# Side-chain replacements in a minibinder against a bacterial effector binding domain

The target is a bacterial transcription activator effector binding domain-containing protein.

Target sequence: METMLEAIKVVFVESANGPEGAGEAFKKLESRLSSLKGRKFYGTFQYPNGPYRACLALEADDDPDLLGLETWMIPGGKYAREKIENWSERLWEIPQVFSVLSQTYQGRVDPDRPRIEFYKSQKELFLLLPIQ

Starting binder sequence: SKLTKEEFLERLKNFMSFVQYFEIVKYIMRALPDDGEDEDEDEAAIERAKERLIEQLEYLIDNYQ

Co-folded model of the target and the binder:
């Protein structure tokens, strides 16, 4: 399904090794957070050989300087979006969903924006492929 | 039951992705909004993901040759 995403202000930890470093990036991100419930996380990957960023969406009462993390705007624009319900039980499906999306939207993929993993809740994960 | 080279490499790539996503589950699941019915959904989800990771590793070991 195609959707328009507004740019998202985040703090992040980057892995230059792409998705191979995603776990360590999220570990570092989580370690900077003093007390957390109800937060939204993003993973972004500049496909196929670019960096991965483990991201936390900033809320009005967050202070990035106190968190000690760099800030970024996840690019807005048009994305092809798919949902995975109960995503923690279906982890192997994540690369398959991106593969299907990239095939479906072949010729329209925007190479200048990242693929996005939106960890909305314990049950809901959204996968977004940048399209033109 | 043995995998071709291409099939094995694809499954190994998926396993590497699975490991990275399991690490994400481990570090952020408890911080995510709880939209389940039980308070222990995050702990159960982590344990189920761990079981699936072990299953995938066992599959790769059994089919390497």
């Amino acid at each position: 399904m195609e959707t328009m995403l507004e740019a998202i202000k985040v703090v992040f930890v980057e892995s230059a090794n792409g998705p191979e470093g995603a776990g360590e990036a999220f570990k570092k991100l989580e370690s900077r957070l003093s007390s957390l419930k109800g937060r939204k996380f993003y993973g972004t990957f500049q496909y196929p050989n670019g960096p991965y960023r483990a991201c936390l969406a900033l809320e009005a009462d967050d202070d990035p300087d106190l968190l000690g993390l760099e800030t970024w705007m996840i690019p807005g624009g048009k994305y092809a979006r798919e949902k995975i319900e109960n995503w923690s039980e279906r982890l192997w499906e994540i690369p398959q969903v991106f593969s299907v999306l990239s095939q479906t939207y072949q010729g329209r993929v925007d190479p200048d924006r990242p693929r996005i993993e939106f960890y909305k809740s314990q049950k809901e994960l959204f996968l977004l492929l940048p399209i033109q | 039951s043995k995998l071709t080279k291409e099939e094995f490499l694809e499954r190994l790539k998926n396993f590497m992705s699975f490991v990275q996503y399991f690490e994400i589950v481990k570090y952020i699941m408890r911080a995510l909004p709880d939209d389940g019915e039980d308070e222990d959904e995050d702990e159960a989800a982590i344990e189920r993901a761990k079981e699936r990771l072990i299953e995938q590793l066992e599959y790769l070991i059994d089919n390497y040759q």

All structures and outcomes described here are model predictions, and none has been tested in an experiment.

1. What does Tyr21Met do in the binder's first helix, where the tyrosine lies against the target's Leu91, Ile94 and Glu117 and hydrogen-bonds to that glutamate? The variant underperforms in silico, so the starting design remains the parent, the best design so far and the basis for the next variant. No reliable bound structure emerges. Methionine is hydrophobic, but it probably cannot make up for the lost ring and hydroxyl.

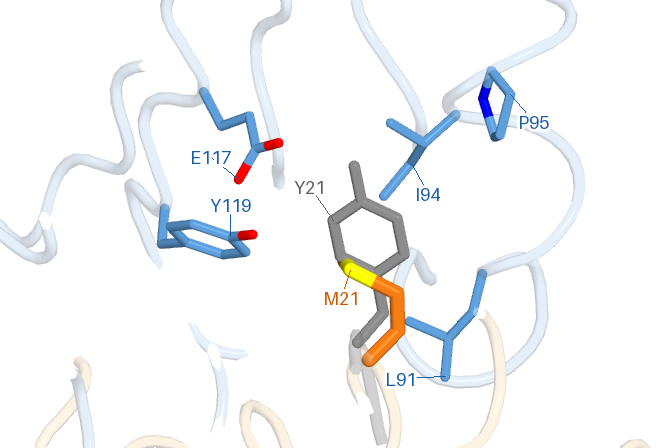
Tyr21Met is shown with the old side chain in gray, the new one in orange and target residues, including Leu91, Ile94 and Glu117, in blue. The close-ups each come from a single predicted structure, whose polar contacts are dashed; the text goes by what most predictions agree on, which may be fewer bonds.

2. How does Pro33Asn fare in the binder's loop, where proline rests on the target's Gly38 and Ser121 and shares a backbone hydrogen bond with Gln122? It underperforms the parent by a wide margin in silico and is dropped. Its placement on the target is uncertain. Proline restricts the backbone, so the more flexible asparagine may fail to hold the loop in shape.

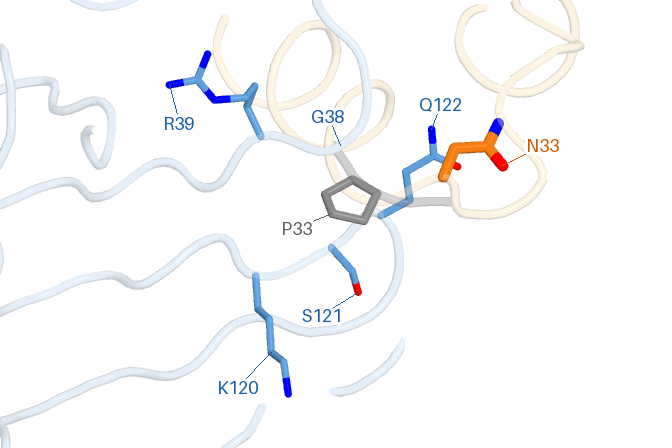
Pro33Asn is laid onto the parent's pose beside the target's Gly38, Ser121 and Gln122.

3. What if Tyr21Arg puts a positive charge where the binder's tyrosine meets the target's Leu91, Ile94 and Glu117? In silico this variant underperforms badly, with no dependable binding mode. Arginine could in principle pair with the glutamate, but its charged tip likely suits the neighboring hydrophobic side chains poorly.

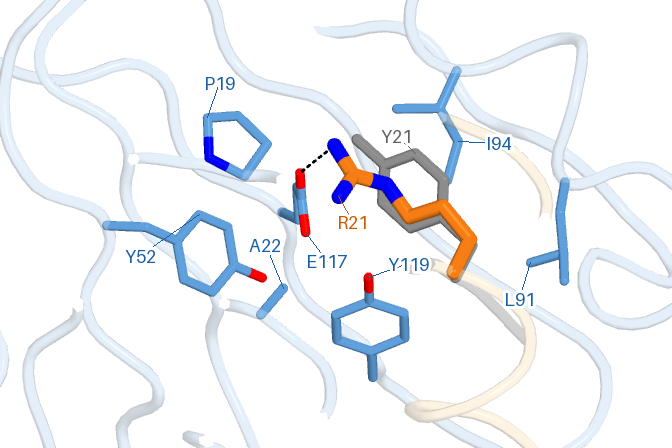
Tyr21Arg appears among target residues including Leu91, Ile94, Glu117 and Tyr119.

4. What comes of Phe22Pro, at a position in the binder's first helix that only grazes the target's Leu91? The variant heavily underperforms in silico and cannot be placed with confidence. So light a contact hardly explains the loss. More likely the helix suffers, since proline lacks the amide hydrogen needed for helical hydrogen bonding.

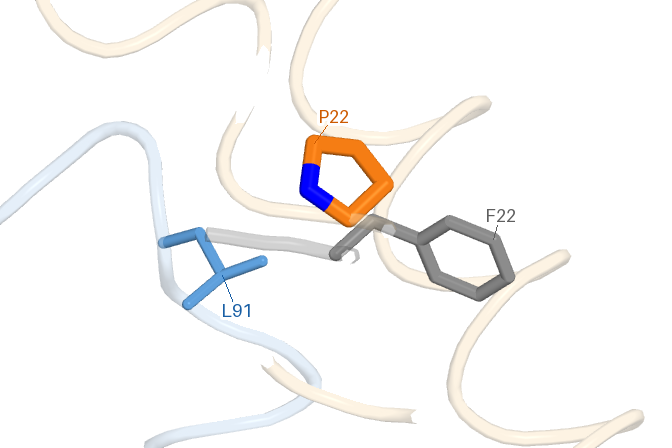
Phe22Pro is shown next to the target's Leu91.

5. The binder's Met29 lies against the target's Trp87 and Gln122, and its backbone hydrogen-bonds to the latter, so what does Met29Gln do? It falls far short of the parent in silico, leaving the new contacts unresolved. Glutamine is similar in length but polar, which suggests that the surface at Trp87 prefers a hydrophobic partner.

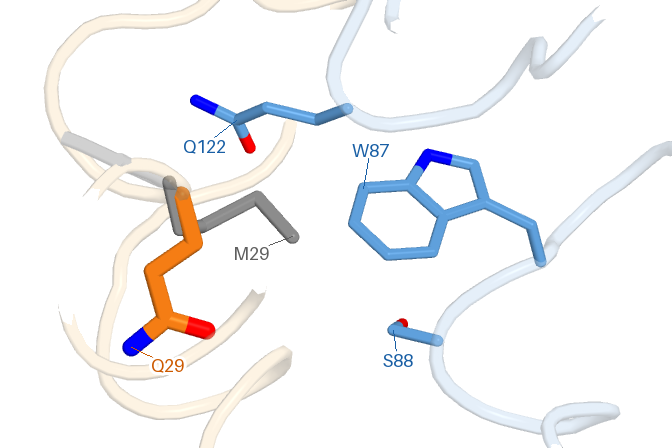
Met29Gln is drawn with the target's Trp87, Ser88 and Gln122.

6. Can Tyr21Leu stand in for the binder's tyrosine against the target's Leu91, Ile94 and Glu117? It strongly underperforms in silico and gives no trustworthy pose. With methionine, arginine and leucine all behind tyrosine, the site appears to favor a flat ring combined with a hydroxyl that reaches Glu117.

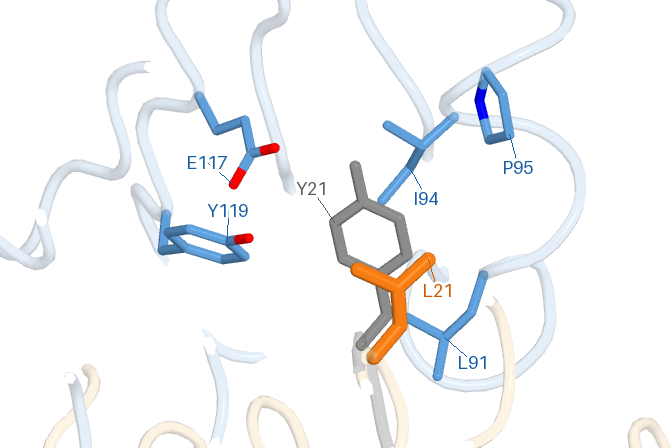
Tyr21Leu is shown near the target's Leu91, Ile94, Pro95 and Glu117.

7. What happens when Tyr27Ser shortens a side chain in the binder's first helix that leans on the target's Lys27? The parent far outperforms this variant in silico. The bound arrangement is unclear, but serine is probably too small to cover the lysine's hydrocarbon stem as a ring can.

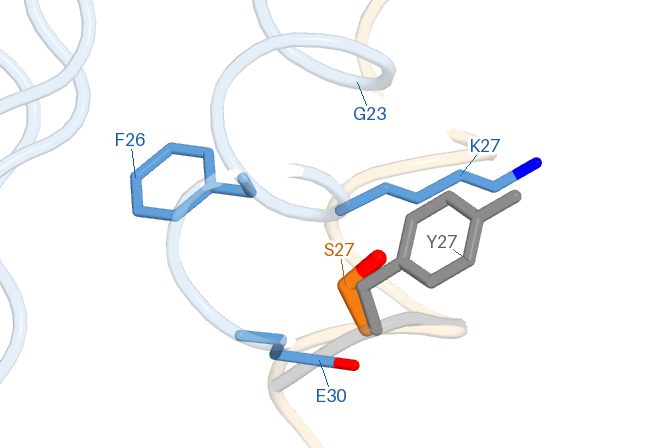
Tyr27Ser appears with the target's Gly23, Phe26, Lys27 and Glu30.

8. How does Ala45Lys affect the binder's second helix, where alanine just brushes the target's Ser88? The variant outperforms the parent in silico and takes its place. Lys45 hydrogen-bonds to the target's Gln122, as the binder's Asp42 now does too. The target's Lys123 switches its salt bridge from the binder's Glu41 to Asp38 and no longer sits near the like-charged binder residue Arg48. The gain may come from a longer side chain reaching Gln122, from these surrounding shifts, or from both.

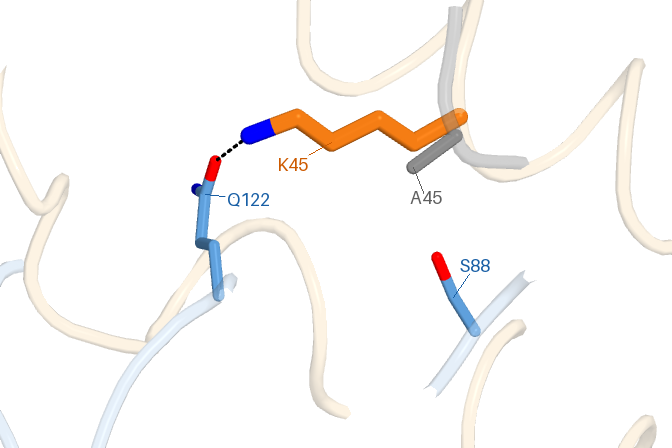
Ala45Lys is drawn beside the target's Ser88 and Gln122.

9. Does Ala49Ser matter, one turn along the same helix, where alanine makes only faint contact with the target's Ser88? The variant roughly matches the parent in silico and is not kept. Serine sits against Ser88 and hydrogen-bonds to its backbone, but that bond may only repay the cost of taking the hydroxyl out of water.

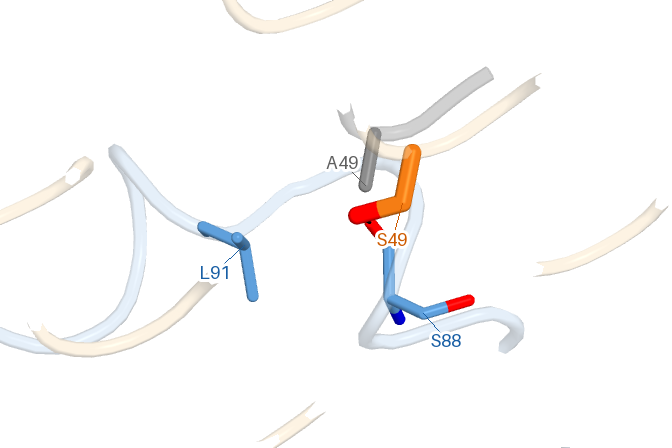
Ala49Ser is shown with the target's Ser88 and Leu91.

10. What follows from Ile24Trp, which enlarges a binder side chain nestled against the target's Phe26 and Tyr119? This variant underperforms severely in silico, and no convincing complex is predicted. Isoleucine probably fills the space by these aromatic rings already, leaving too little room for tryptophan.

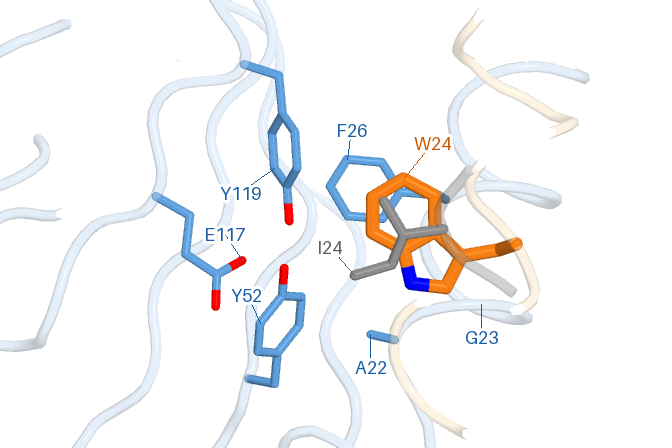
Ile24Trp appears among target residues including Ala22, Phe26 and Tyr119.

11. The binder's Asp42 forms a salt bridge with the target's Lys37 and a hydrogen bond with Gln122, so what is the effect of Asp42Ala? It outperforms in silico, and the new parent carries it alongside Ala45Lys. Ala42, in the second helix, only skims Gln122, while the backbone of the binder's Leu32 gains a hydrogen bond to that residue. The binder's Lys45 loses its own bond to Gln122, and Asp38 loses its salt bridge to the target's Lys123. The contacts alone do not explain the gain. Possibly those polar links are worth little, and alanine steadies the helix better than aspartate.

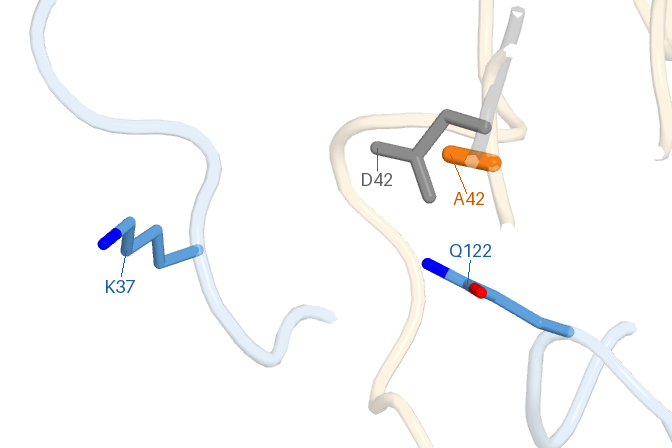
Asp42Ala is drawn with the target's Lys37 and Gln122.

12. What about Ala49Gly, which removes the binder methyl group that lightly touches the target's Ser88? In silico the variant greatly underperforms, with no settled position on the target. Since serine is tolerated here, the likely trouble is that glycine loosens the second helix or leaves a small gap.

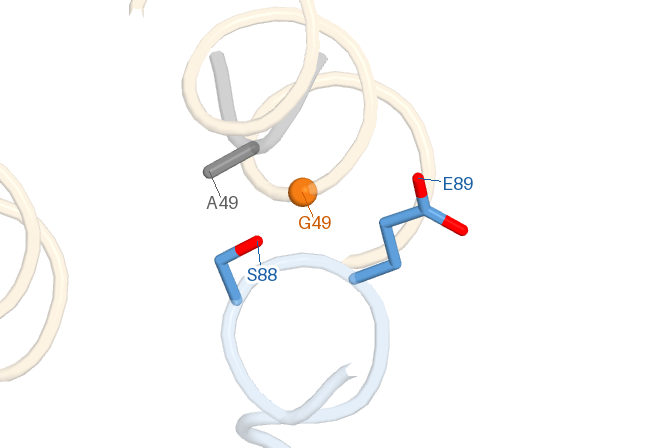
Ala49Gly is shown beside the target's Ser88 and Glu89.

13. How does Lys45His compare, now that the binder's lysine simply rests against the target's Gln122? The variant is about level with the parent in silico, so lysine stays. Histidine makes the same contact, suggesting that reaching Gln122 matters more than carrying a full positive charge.

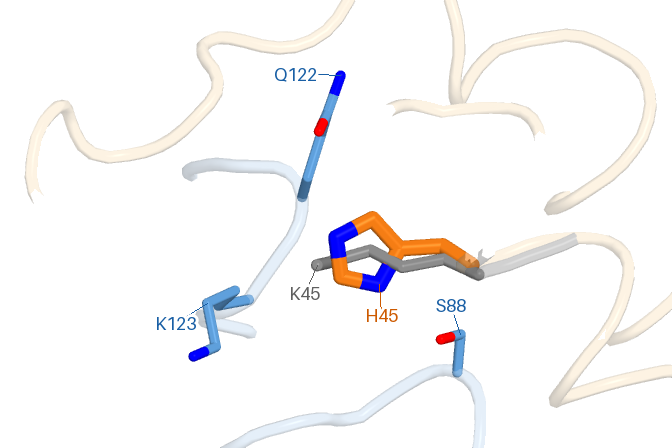
Lys45His appears with the target's Ser88, Gln122 and Lys123.

14. What does Pro33Lys do to the binder's loop, where proline touches the target's Gly38 and Ser121 and pairs backbone to backbone with Gln122? It underperforms sharply in silico, and its contacts cannot be assigned reliably. Lysine and asparagine fare alike, which points to the loss of proline's compact, rigid ring as the probable cause.

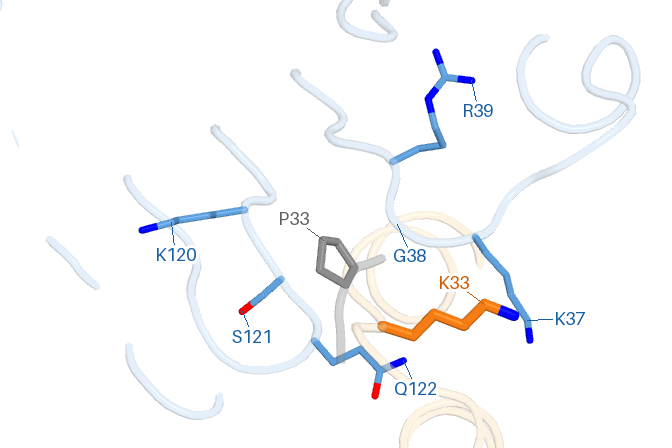
Pro33Lys is overlaid on the parent's pose near the target's Gly38, Ser121 and Gln122.

15. In the current parent, the binder's Tyr27 spans the target's Gly23, Phe26 and Lys27, so how does Tyr27Glu do? The parent outperforms it by a long way in silico. No secure pose is available to show whether glutamate pairs with Lys27. Together with the serine result, this suggests that the patch needs the broad packing surface of a ring.

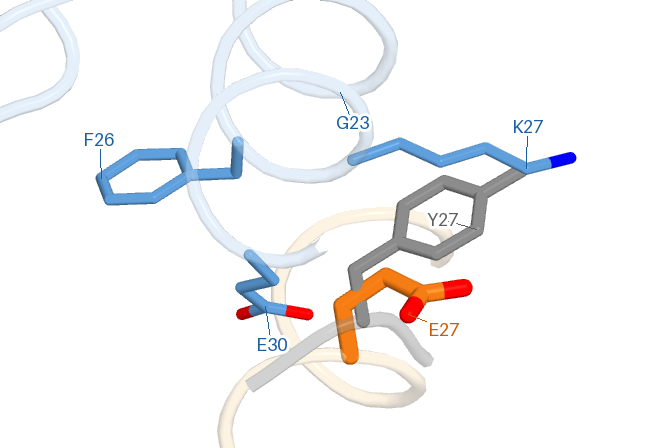
Tyr27Glu is drawn near the target's Gly23, Phe26, Lys27 and Glu30.

16. What changes with Arg48Lys in the binder's second helix, where arginine contacts the target's Glu89 and forms a salt bridge with it? Performance in silico is essentially unchanged, and arginine is retained. Lysine still touches Glu89 but makes no salt bridge, so that pairing seems to contribute little.

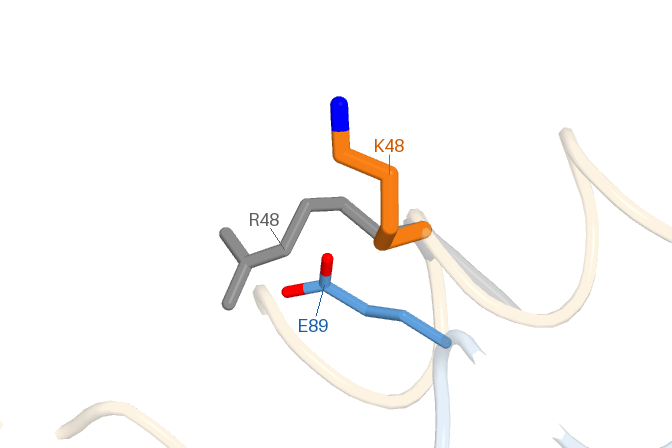
Arg48Lys is shown next to the target's Glu89.

17. What results when Phe18Ala removes a ring in the binder's first helix that presses on the target's Leu91 and Trp92? The variant outperforms by a wide margin in silico and becomes the parent. Alanine still touches both residues, while the binder's Asn14 and Ser17 now meet the target's Pro95 and the binder's Phe22 settles against Leu91. The bulky ring may have been propping this end of the helix away from the target.

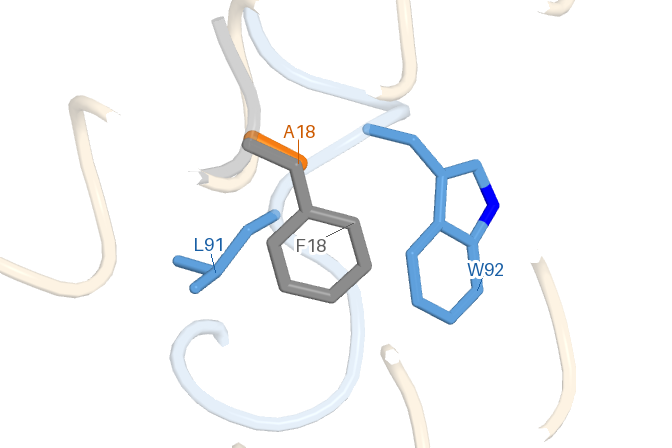
Phe18Ala appears with the target's Leu91 and Trp92.

The best design overall combines Phe18Ala, Asp42Ala and Ala45Lys. It far outperforms the starting design in silico, and its interface is predicted with confidence.

Final binder sequence: SKLTKEEFLERLKNFMSAVQYFEIVKYIMRALPDDGEDEDEAEAKIERAKERLIEQLEYLIDNYQ

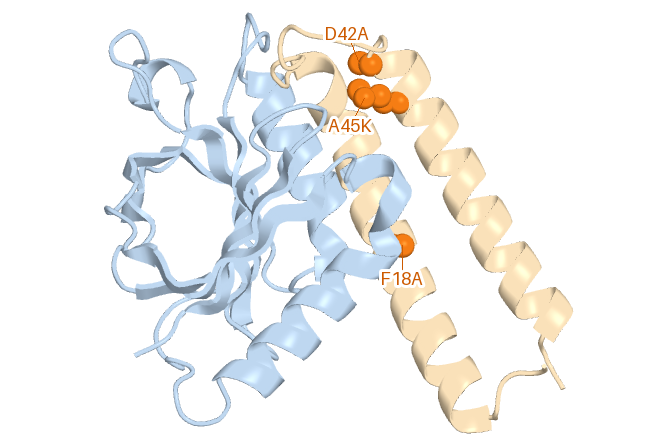
The whole final complex is shown with the target in pale blue, the binder in pale orange and the side chains that differ from the start as orange spheres.

The predictions favor a binder whose first helix carries the interface with closely fitted, largely hydrophobic side chains. That means a small residue at position 18 against the target's Leu91 and Trp92, tyrosine at 21 to reach Glu117, isoleucine at 24 beside Phe26 and Tyr119, tyrosine at 27 over Lys27, and methionine at 29 on Trp87. The binder's Val25, Ile28, Ala31 and Leu32 add further packing, though no variant tests them. In the loop, proline is preferred at 33, where the backbone pairs with the target's Gln122.

The binder's second helix appears more tolerant. Alanine is favored over aspartate at 42, lysine or histidine serves at 45, arginine or lysine at 48, and alanine or serine at 49. The predictions argue against proline at 22 and glycine at 49, both within helices, and against large rings at 18 and 24. They also disfavor giving up the tyrosines at 21 and 27 or making position 29 polar. An extra hydrogen bond or salt bridge is a poor guide by itself, as shape and backbone stability seem to count for more against this target.